# Design review: a helical minibinder against General stress protein 16O

The starting design was a 63-residue minibinder that laid two helices against General stress protein 16O from Planctomycetia. The target sequence may represent one domain of that protein.

Target: MSRQTAIAKLRAVLFQRRELIRSALRGDLHALRQLKNASGELADVALDSSDEEVSSQRAELESHELDAIDNALSRMNSGKFGNCEGCDKKIPLARLEILPFATLCIACQVKLENSGFADWTELTSSA

Starting design: NKILWLKKNIRYAERLIEEYERKLKAAKDDEKMIEYTKEMIEEMKEDYEHLKNRLEELEKENQ

This is the structural model for those sequences.
Amino acid sequence: MSRQTAIAKLRAVLFQRRELIRSALRGDLHALRQLKNASGELADVALDSSDEEVSSQRAELESHELDAIDNALSRMNSGKFGNCEGCDKKIPLARLEILPFATLCIACQVKLENSGFADWTELTSSA
Amino acid sequence: NKILWLKKNIRYAERLIEEYERKLKAAKDDEKMIEYTKEMIEEMKEDYEHLKNRLEELEKENQ
Repeated sequence: MSRQTAIAKLRAVLFQRRELIRSALRGDLHALRQLKNASGELADVALDSSDEEVSSQRAELESHELDAIDNALSRMNSGKFGNCEGCDKKIPLARLEILPFATLCIACQVKLENSGFADWTELTSSA
Repeated sequence: NKILWLKKNIRYAERLIEEYERKLKAAKDDEKMIEYTKEMIEEMKEDYEHLKNRLEELEKENQ
């Protein structure tokens, strides 16, 4: 499979994932509102400490994934998708299928993670 | 929550590797497809191991 064909297929997959995640986020936000709307004192004590935290964590993850997918789609539209920002080599398709939002090849990503640059991640931002 | 993000991506990588392993079995006599699929699996496992190592590091940092 050619790289361009593989990227086009990945774009279609990302469109589908985006819609699935939007639906999941909508459901998790709905569940969170129901937990907040459960106004009984016993229900608040019994339900909200664990279930609210789980629903909030899922919603945060889903929102982060939507941002990552939108960033990947934007990079596809501008012609920047799939090129490592650290070394300019092509990011392997295998990595892009697992992590479509990746802006670094695995070597540069590991180097960044091991460098101790907390601000490096923000400068090369995957968001 | 970086730990939850990593856990979700690790599970996604596992499912994708399993899908490619099934594609490898289904490739039969297509030698180029077999070679391509093996290369993809090998590279996916490298990323998978990196994600697992990163998760271990973050879990230790939270101790």

On the binder's first helix, W5 rested against target L61, H64 and F101, and K8 formed a salt bridge with target E65. Binder Y12, A13 and L16 gathered around target I98, while Y20 hydrogen-bonded to target E97. On the second helix, M40 and M44 covered the target's L93, A94, E97 and I98, D47 paired with target R95, and H50 hydrogen-bonded to target E113.

All structures and binding outcomes here were computed, not measured. Each variant carried one binder mutation and was compared with the incumbent, the best design up to that point.

## 1. T37->Y

Binder T37, in the second helix, had no lasting contact with the target. Predicted affinity fell when it became tyrosine. The larger ring did not reach the target either, so the contacts left the loss unexplained.

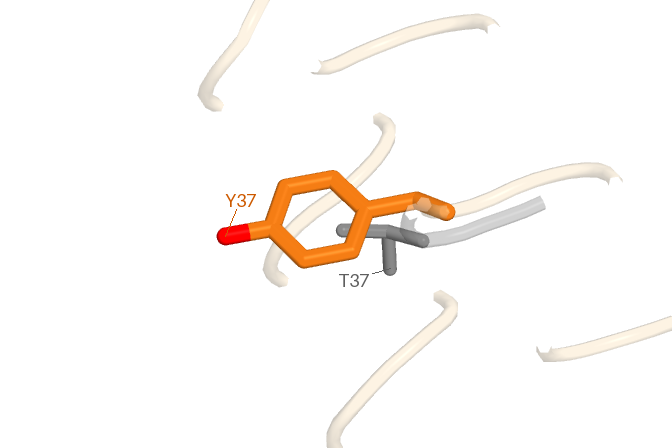
T37->Y, with no target residue near enough to draw; close-ups show the old side chain in gray, the new one in orange and target residues in blue. Throughout, dashed lines are the polar contacts of just the one model drawn; the text follows the consensus of the predictions, so the two can differ.

## 2. L4->I

Near the start of the first helix, L4 leaned on target Q57. Swapping it for isoleucine weakened the modelled interaction. I4 gave up Q57 and only grazed target L61. Isoleucine branches closer to the backbone than leucine, which may have limited its reach.

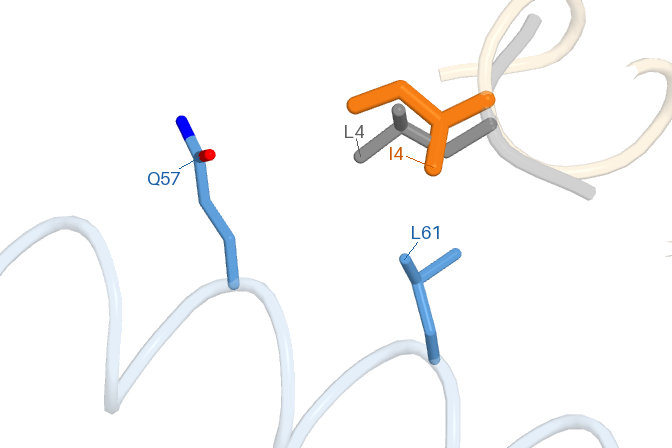
L4->I beside target Q57 and L61.

## 3. M40->L

M40 stretched from the second helix across target L93, A94 and E97. Leucine in its place was predicted to be very harmful, and the variant could not be placed reliably on the target. Hydrophobicity alone seemed insufficient: this patch may need methionine's combination of a nonpolar surface and a flexible, unbranched chain.

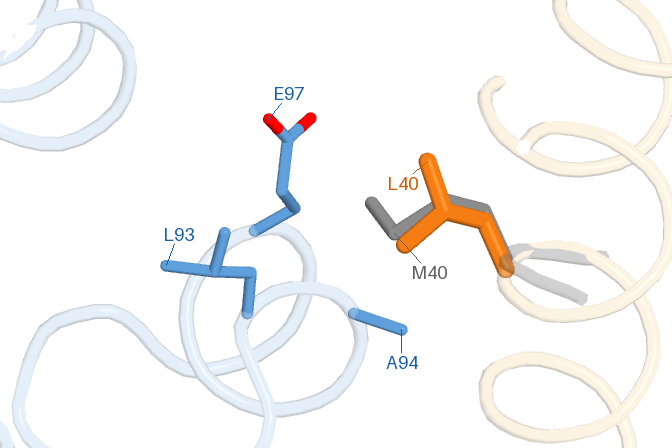
M40->L with target L93, A94 and E97.

## 4. N9->S

N9, in the first helix, lay against L99 in a target loop. With serine there, predicted affinity hardly moved. The shorter side chain just brushed L99, and binder K8 lost its contact with target L61. Neither contact appeared essential, and the incumbent stayed.

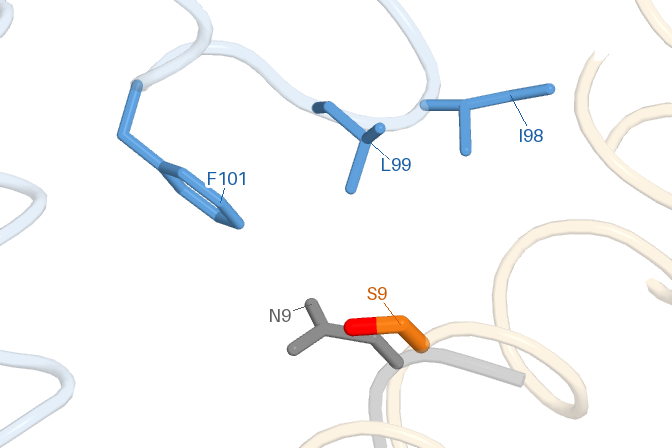
N9->S near target I98, L99 and F101.

## 5. L51->T

L51 sat in the second helix, in marginal contact with target I98 and L99. Changing it to threonine made the modelled interaction stronger. T51 itself stayed clear of the target, but binder D47 now met target I98 and binder R54 met target E113. Removing bulk may have let the helix settle more closely. This variant became the incumbent.

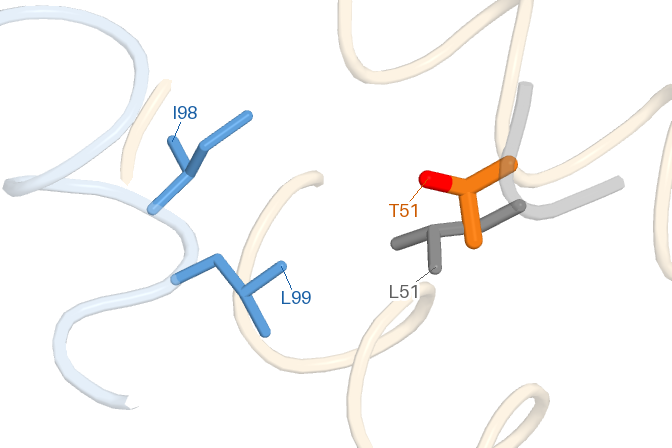
L51->T next to target I98 and L99.

## 6. Y12->Q

The ring of Y12, on the first helix, lay against target R17 and I98. Predicted affinity dropped sharply with glutamine. Q12 kept I98 but lost R17, and binder D47 lost I98. Binder K8 also came near target R17, bringing positive charges together. New contacts from binder Y20 to target E97 and binder E46 to target I106 evidently did not compensate. In this background, the ring may have helped hold the surrounding interface in position.

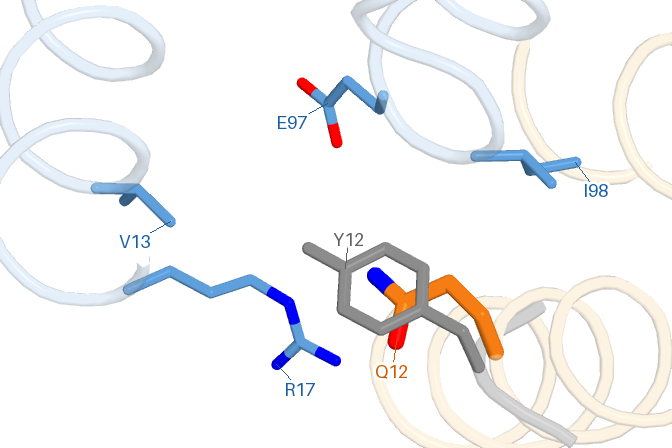
Y12->Q among target V13, R17, E97 and I98.

## 7. E35->K

E35 was a second-helix residue that did not engage the target. Reversing its charge with lysine was predicted to be harmless but brought no gain. K35 also stayed out of contact, which probably explained the indifference. The mutation was not kept.

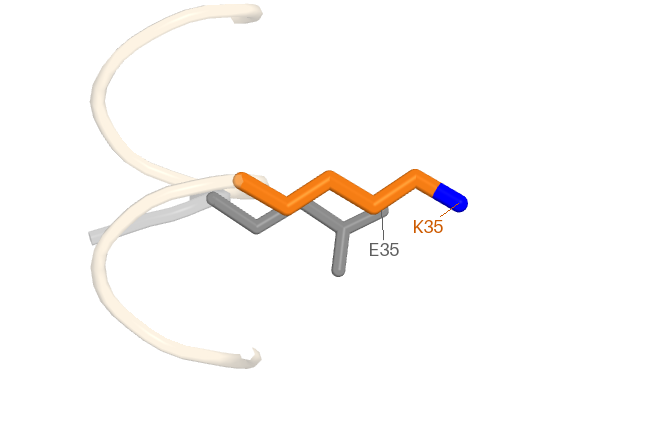
E35->K, with no target residue within drawing range.

## 8. A13->T

The methyl group of A13, in the first helix, sat against target I98. Threonine had a strongly negative predicted effect. T13 still touched I98, but contacts along the helix disappeared: binder W5 with target H64, N9 with target L99, and Y12 with target R17. Even a modest increase in size may have wedged the helix away.

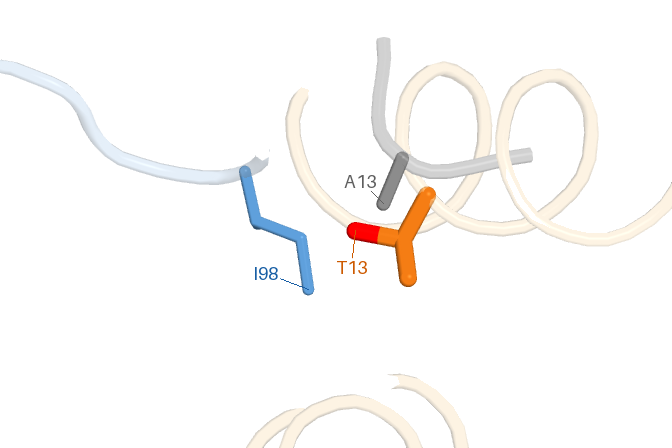
A13->T facing target I98.

## 9. A13->L

The same alanine, still against target I98, was next replaced with leucine. Predicted affinity fell steeply, and no dependable binding arrangement emerged. Leucine is nonpolar and favors helices, so lack of room was a likelier cause than the wrong chemistry.

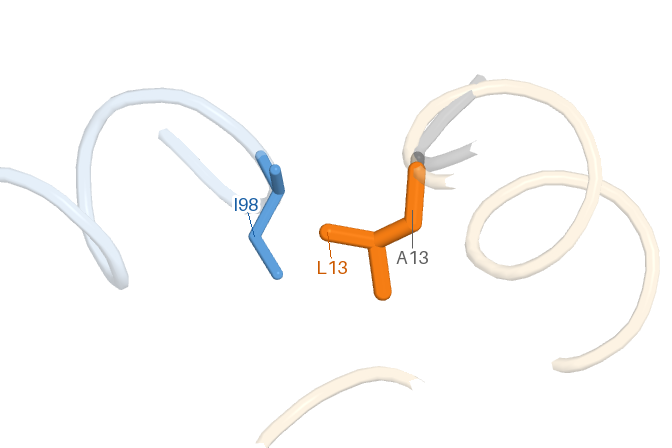
A13->L and target I98, with the variant laid onto the earlier design's pose.

## 10. L16->Y

One turn further along, L16 touched target E97 and I98. Tyrosine made the modelled interaction much weaker. Y16 retained both partners, so the contacts did not account for the result. A long, rigid ring may have fitted this surface less well than leucine.

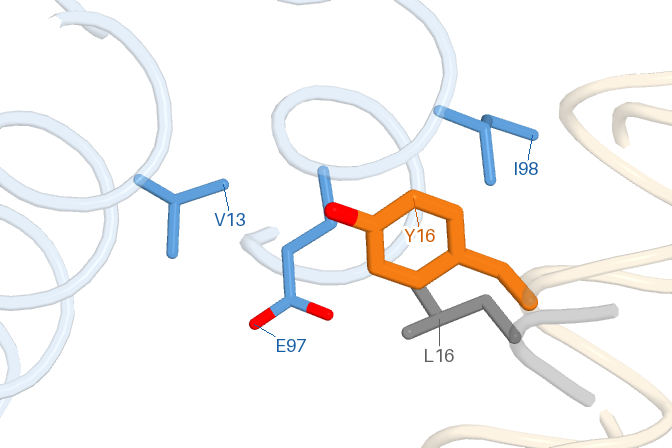
L16->Y alongside target V13, E97 and I98.

## 11. Y36->D

Y36, in the second helix, only skimmed target M1 and L93. Substituting aspartate left predicted affinity essentially unchanged. D36 no longer reached the target, suggesting that those glancing contacts had contributed little. The incumbent was retained.

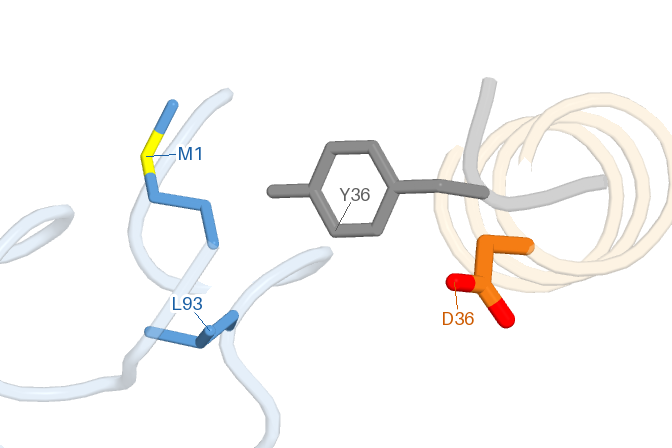
Y36->D near target M1 and L93.

## 12. A13->K

Lysine was tried at A13, the small residue facing target I98. The predicted effect was severely negative, and the model found no convincing placement for the binder. Together with threonine and leucine, this suggested a space too tight for larger side chains. Burying a charge beside I98 could have added to the cost.

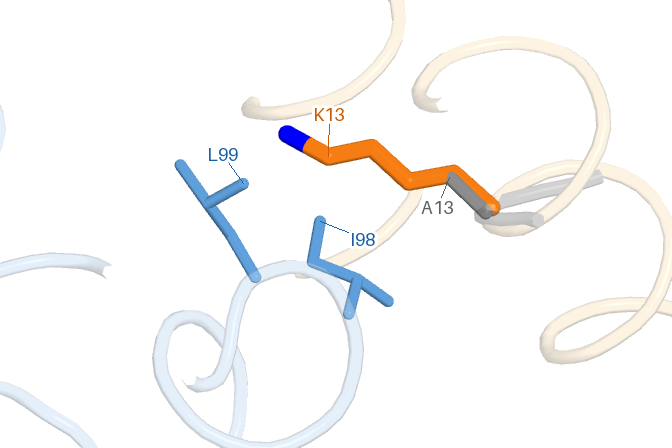
A13->K by target I98 and L99, with the variant superimposed on the earlier design's pose.

## 13. D47->Y

D47, in the second helix, formed a salt bridge with target R95 and also touched target I98. With tyrosine, predicted affinity decreased greatly. The binding geometry became uncertain, so no new contacts could be trusted. The ring was probably too bulky for a spot where the helix ran close to the target.

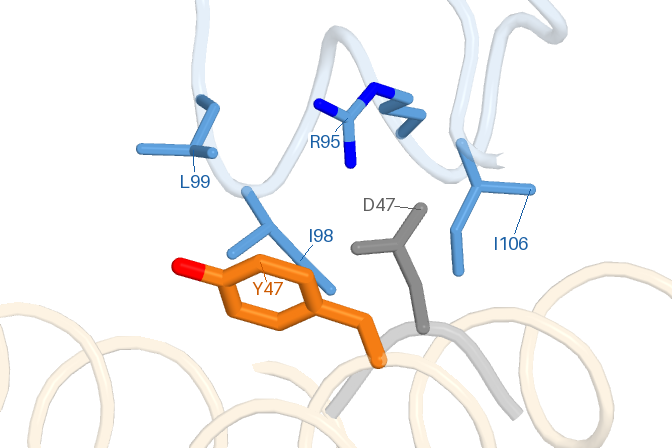
D47->Y amid target R95, I98, L99 and I106.

## 14. M40->K

Binder M40, lying over target L93, A94 and E97, was changed to lysine. The modelled interaction became far weaker, again without a reliable docked structure. Lysine is flexible and unbranched but charged, whereas leucine was nonpolar but branched. Both results fitted a need for methionine's shape and nonpolar character together.

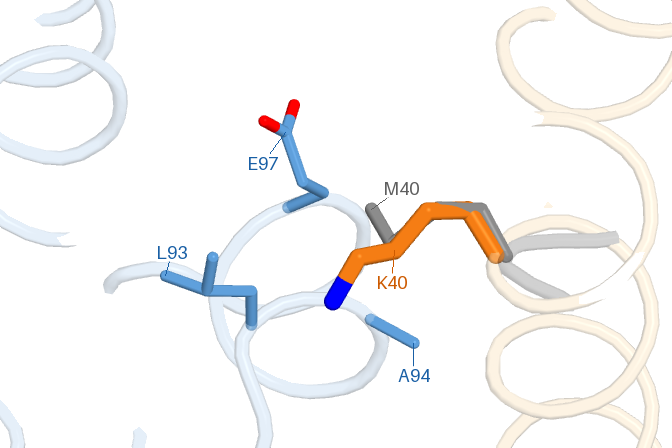
M40->K with target L93, A94 and E97, the variant overlaid on the earlier design's pose.

## 15. Y12->E

Glutamate replaced Y12, whose ring contacted target R17 and I98. This was predicted to be highly harmful. The binder moved on the target, E12 kept only a faint touch on I98, and binder D47 lost I98, as it had with glutamine. No salt bridge to R17 appeared. The ring again seemed to steady this version of the interface, and a negative charge near target E97 may have been unfavorable.

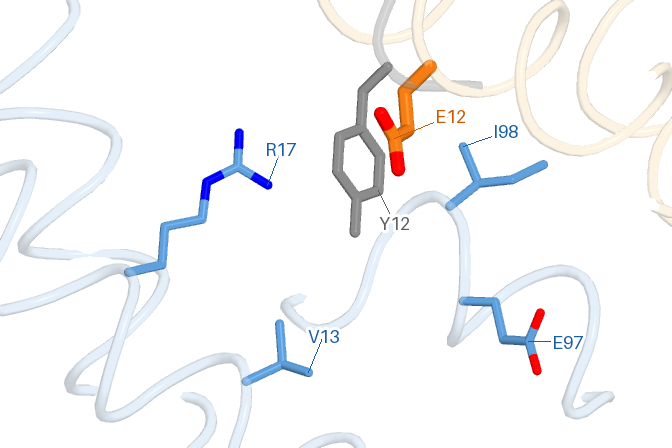
Y12->E surrounded by target V13, R17, E97 and I98.

## 16. D47->T

D47, with its salt bridge to target R95 and its contact with target I98, was changed to threonine. Predicted affinity rose. T47 hydrogen-bonded to R95 and nestled against R95, I98 and L99, although binder M40 lost target E97 and binder E43 lost target A94. Threonine's hydroxyl and methyl groups probably suited this partly polar, partly nonpolar site without tyrosine's bulk. The variant, carrying L51->T/D47->T, became the incumbent.

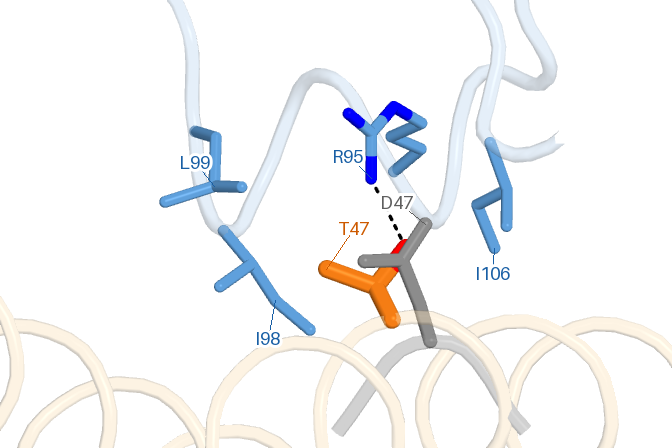
D47->T against target R95, I98, L99 and I106.

## 17. Y12->Q

Y12 still touched target R17 and I98 when glutamine was tried on the new incumbent. This time predicted affinity held about level. Q12 again kept only I98, and binder T47 lost its packing contact with target R95. The background differed from that of variant 6 only by D47->T, so threonine apparently made the interface less dependent on the ring. With no gain, tyrosine stayed.

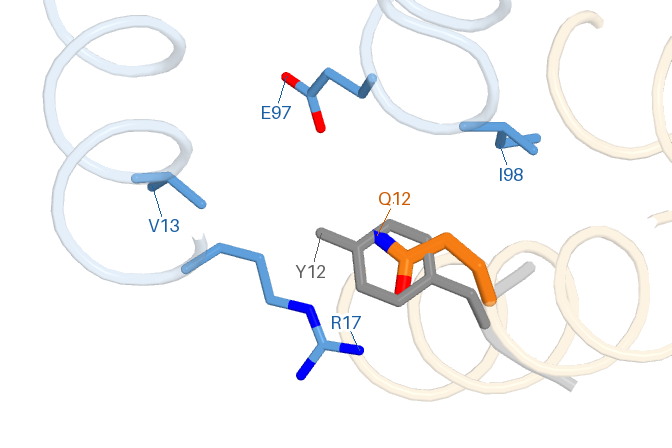
Y12->Q with target V13, R17, E97 and I98.

## 18. I34->V

I34, in the second helix, made no sustained contact with the target. Trimming it to valine had a neutral predicted effect. V34 remained apart from the target, while distant contacts were traded: binder L4 reached target L61, Y12 hydrogen-bonded to target R17, and K8 lost packing against target L61 and E65. The mutation was not carried forward.

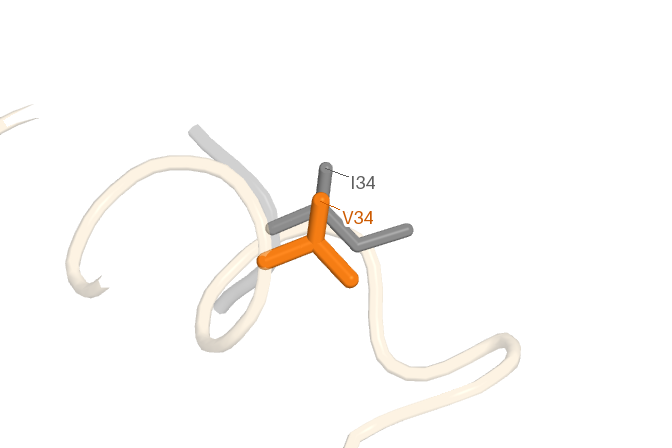
I34->V, with no target residue close enough to show.

## The final design

The best design was variant 16, carrying L51->T/D47->T. Its predicted affinity was far higher than that of the start, and its interface was modelled with confidence.

Final design: NKILWLKKNIRYAERLIEEYERKLKAAKDDEKMIEYTKEMIEEMKETYEHTKNRLEELEKENQ

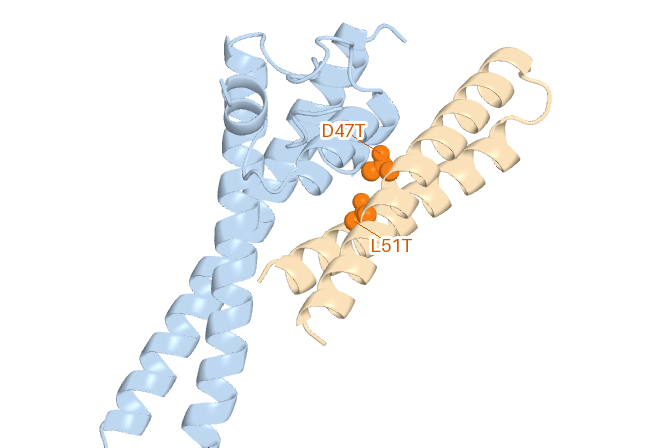
The whole final complex, with the target in pale blue, the binder in pale orange and the mutated side chains, T47 and T51, as orange spheres.

## What this target wants

The predictions favored a close fit around target I98, which was ringed by binder Y12, A13, L16, M44 and T47. Position 13 needed to stay small, since every replacement for alanine was very costly. Leucine was preferred to tyrosine at 16, and methionine to leucine or lysine at 40, over target L93 and A94. Position 47 did best with a compact residue able to hydrogen-bond to target R95 while touching I98 and L99. Nearby, threonine outperformed leucine at 51. Tyrosine remained the safest choice at 12, although glutamine was tolerated once T47 was present.

Other modelled contacts were never tested by direct mutation. Binder W5 covered target L61, H64, E65, A68 and F101, and M44 covered target A94, E97 and I98. Binder K8, Y20 and H50 made polar links to target E65, E97 and E113, respectively, and R54 also lay against E113.

The predictions argued against added bulk at 13, 16 and 47, the charged replacements tried at 12, 13 and 40, isoleucine at 4 and tyrosine at 37. The mutations at 9, 34, 35 and 36 were tolerated but offered no predicted gain.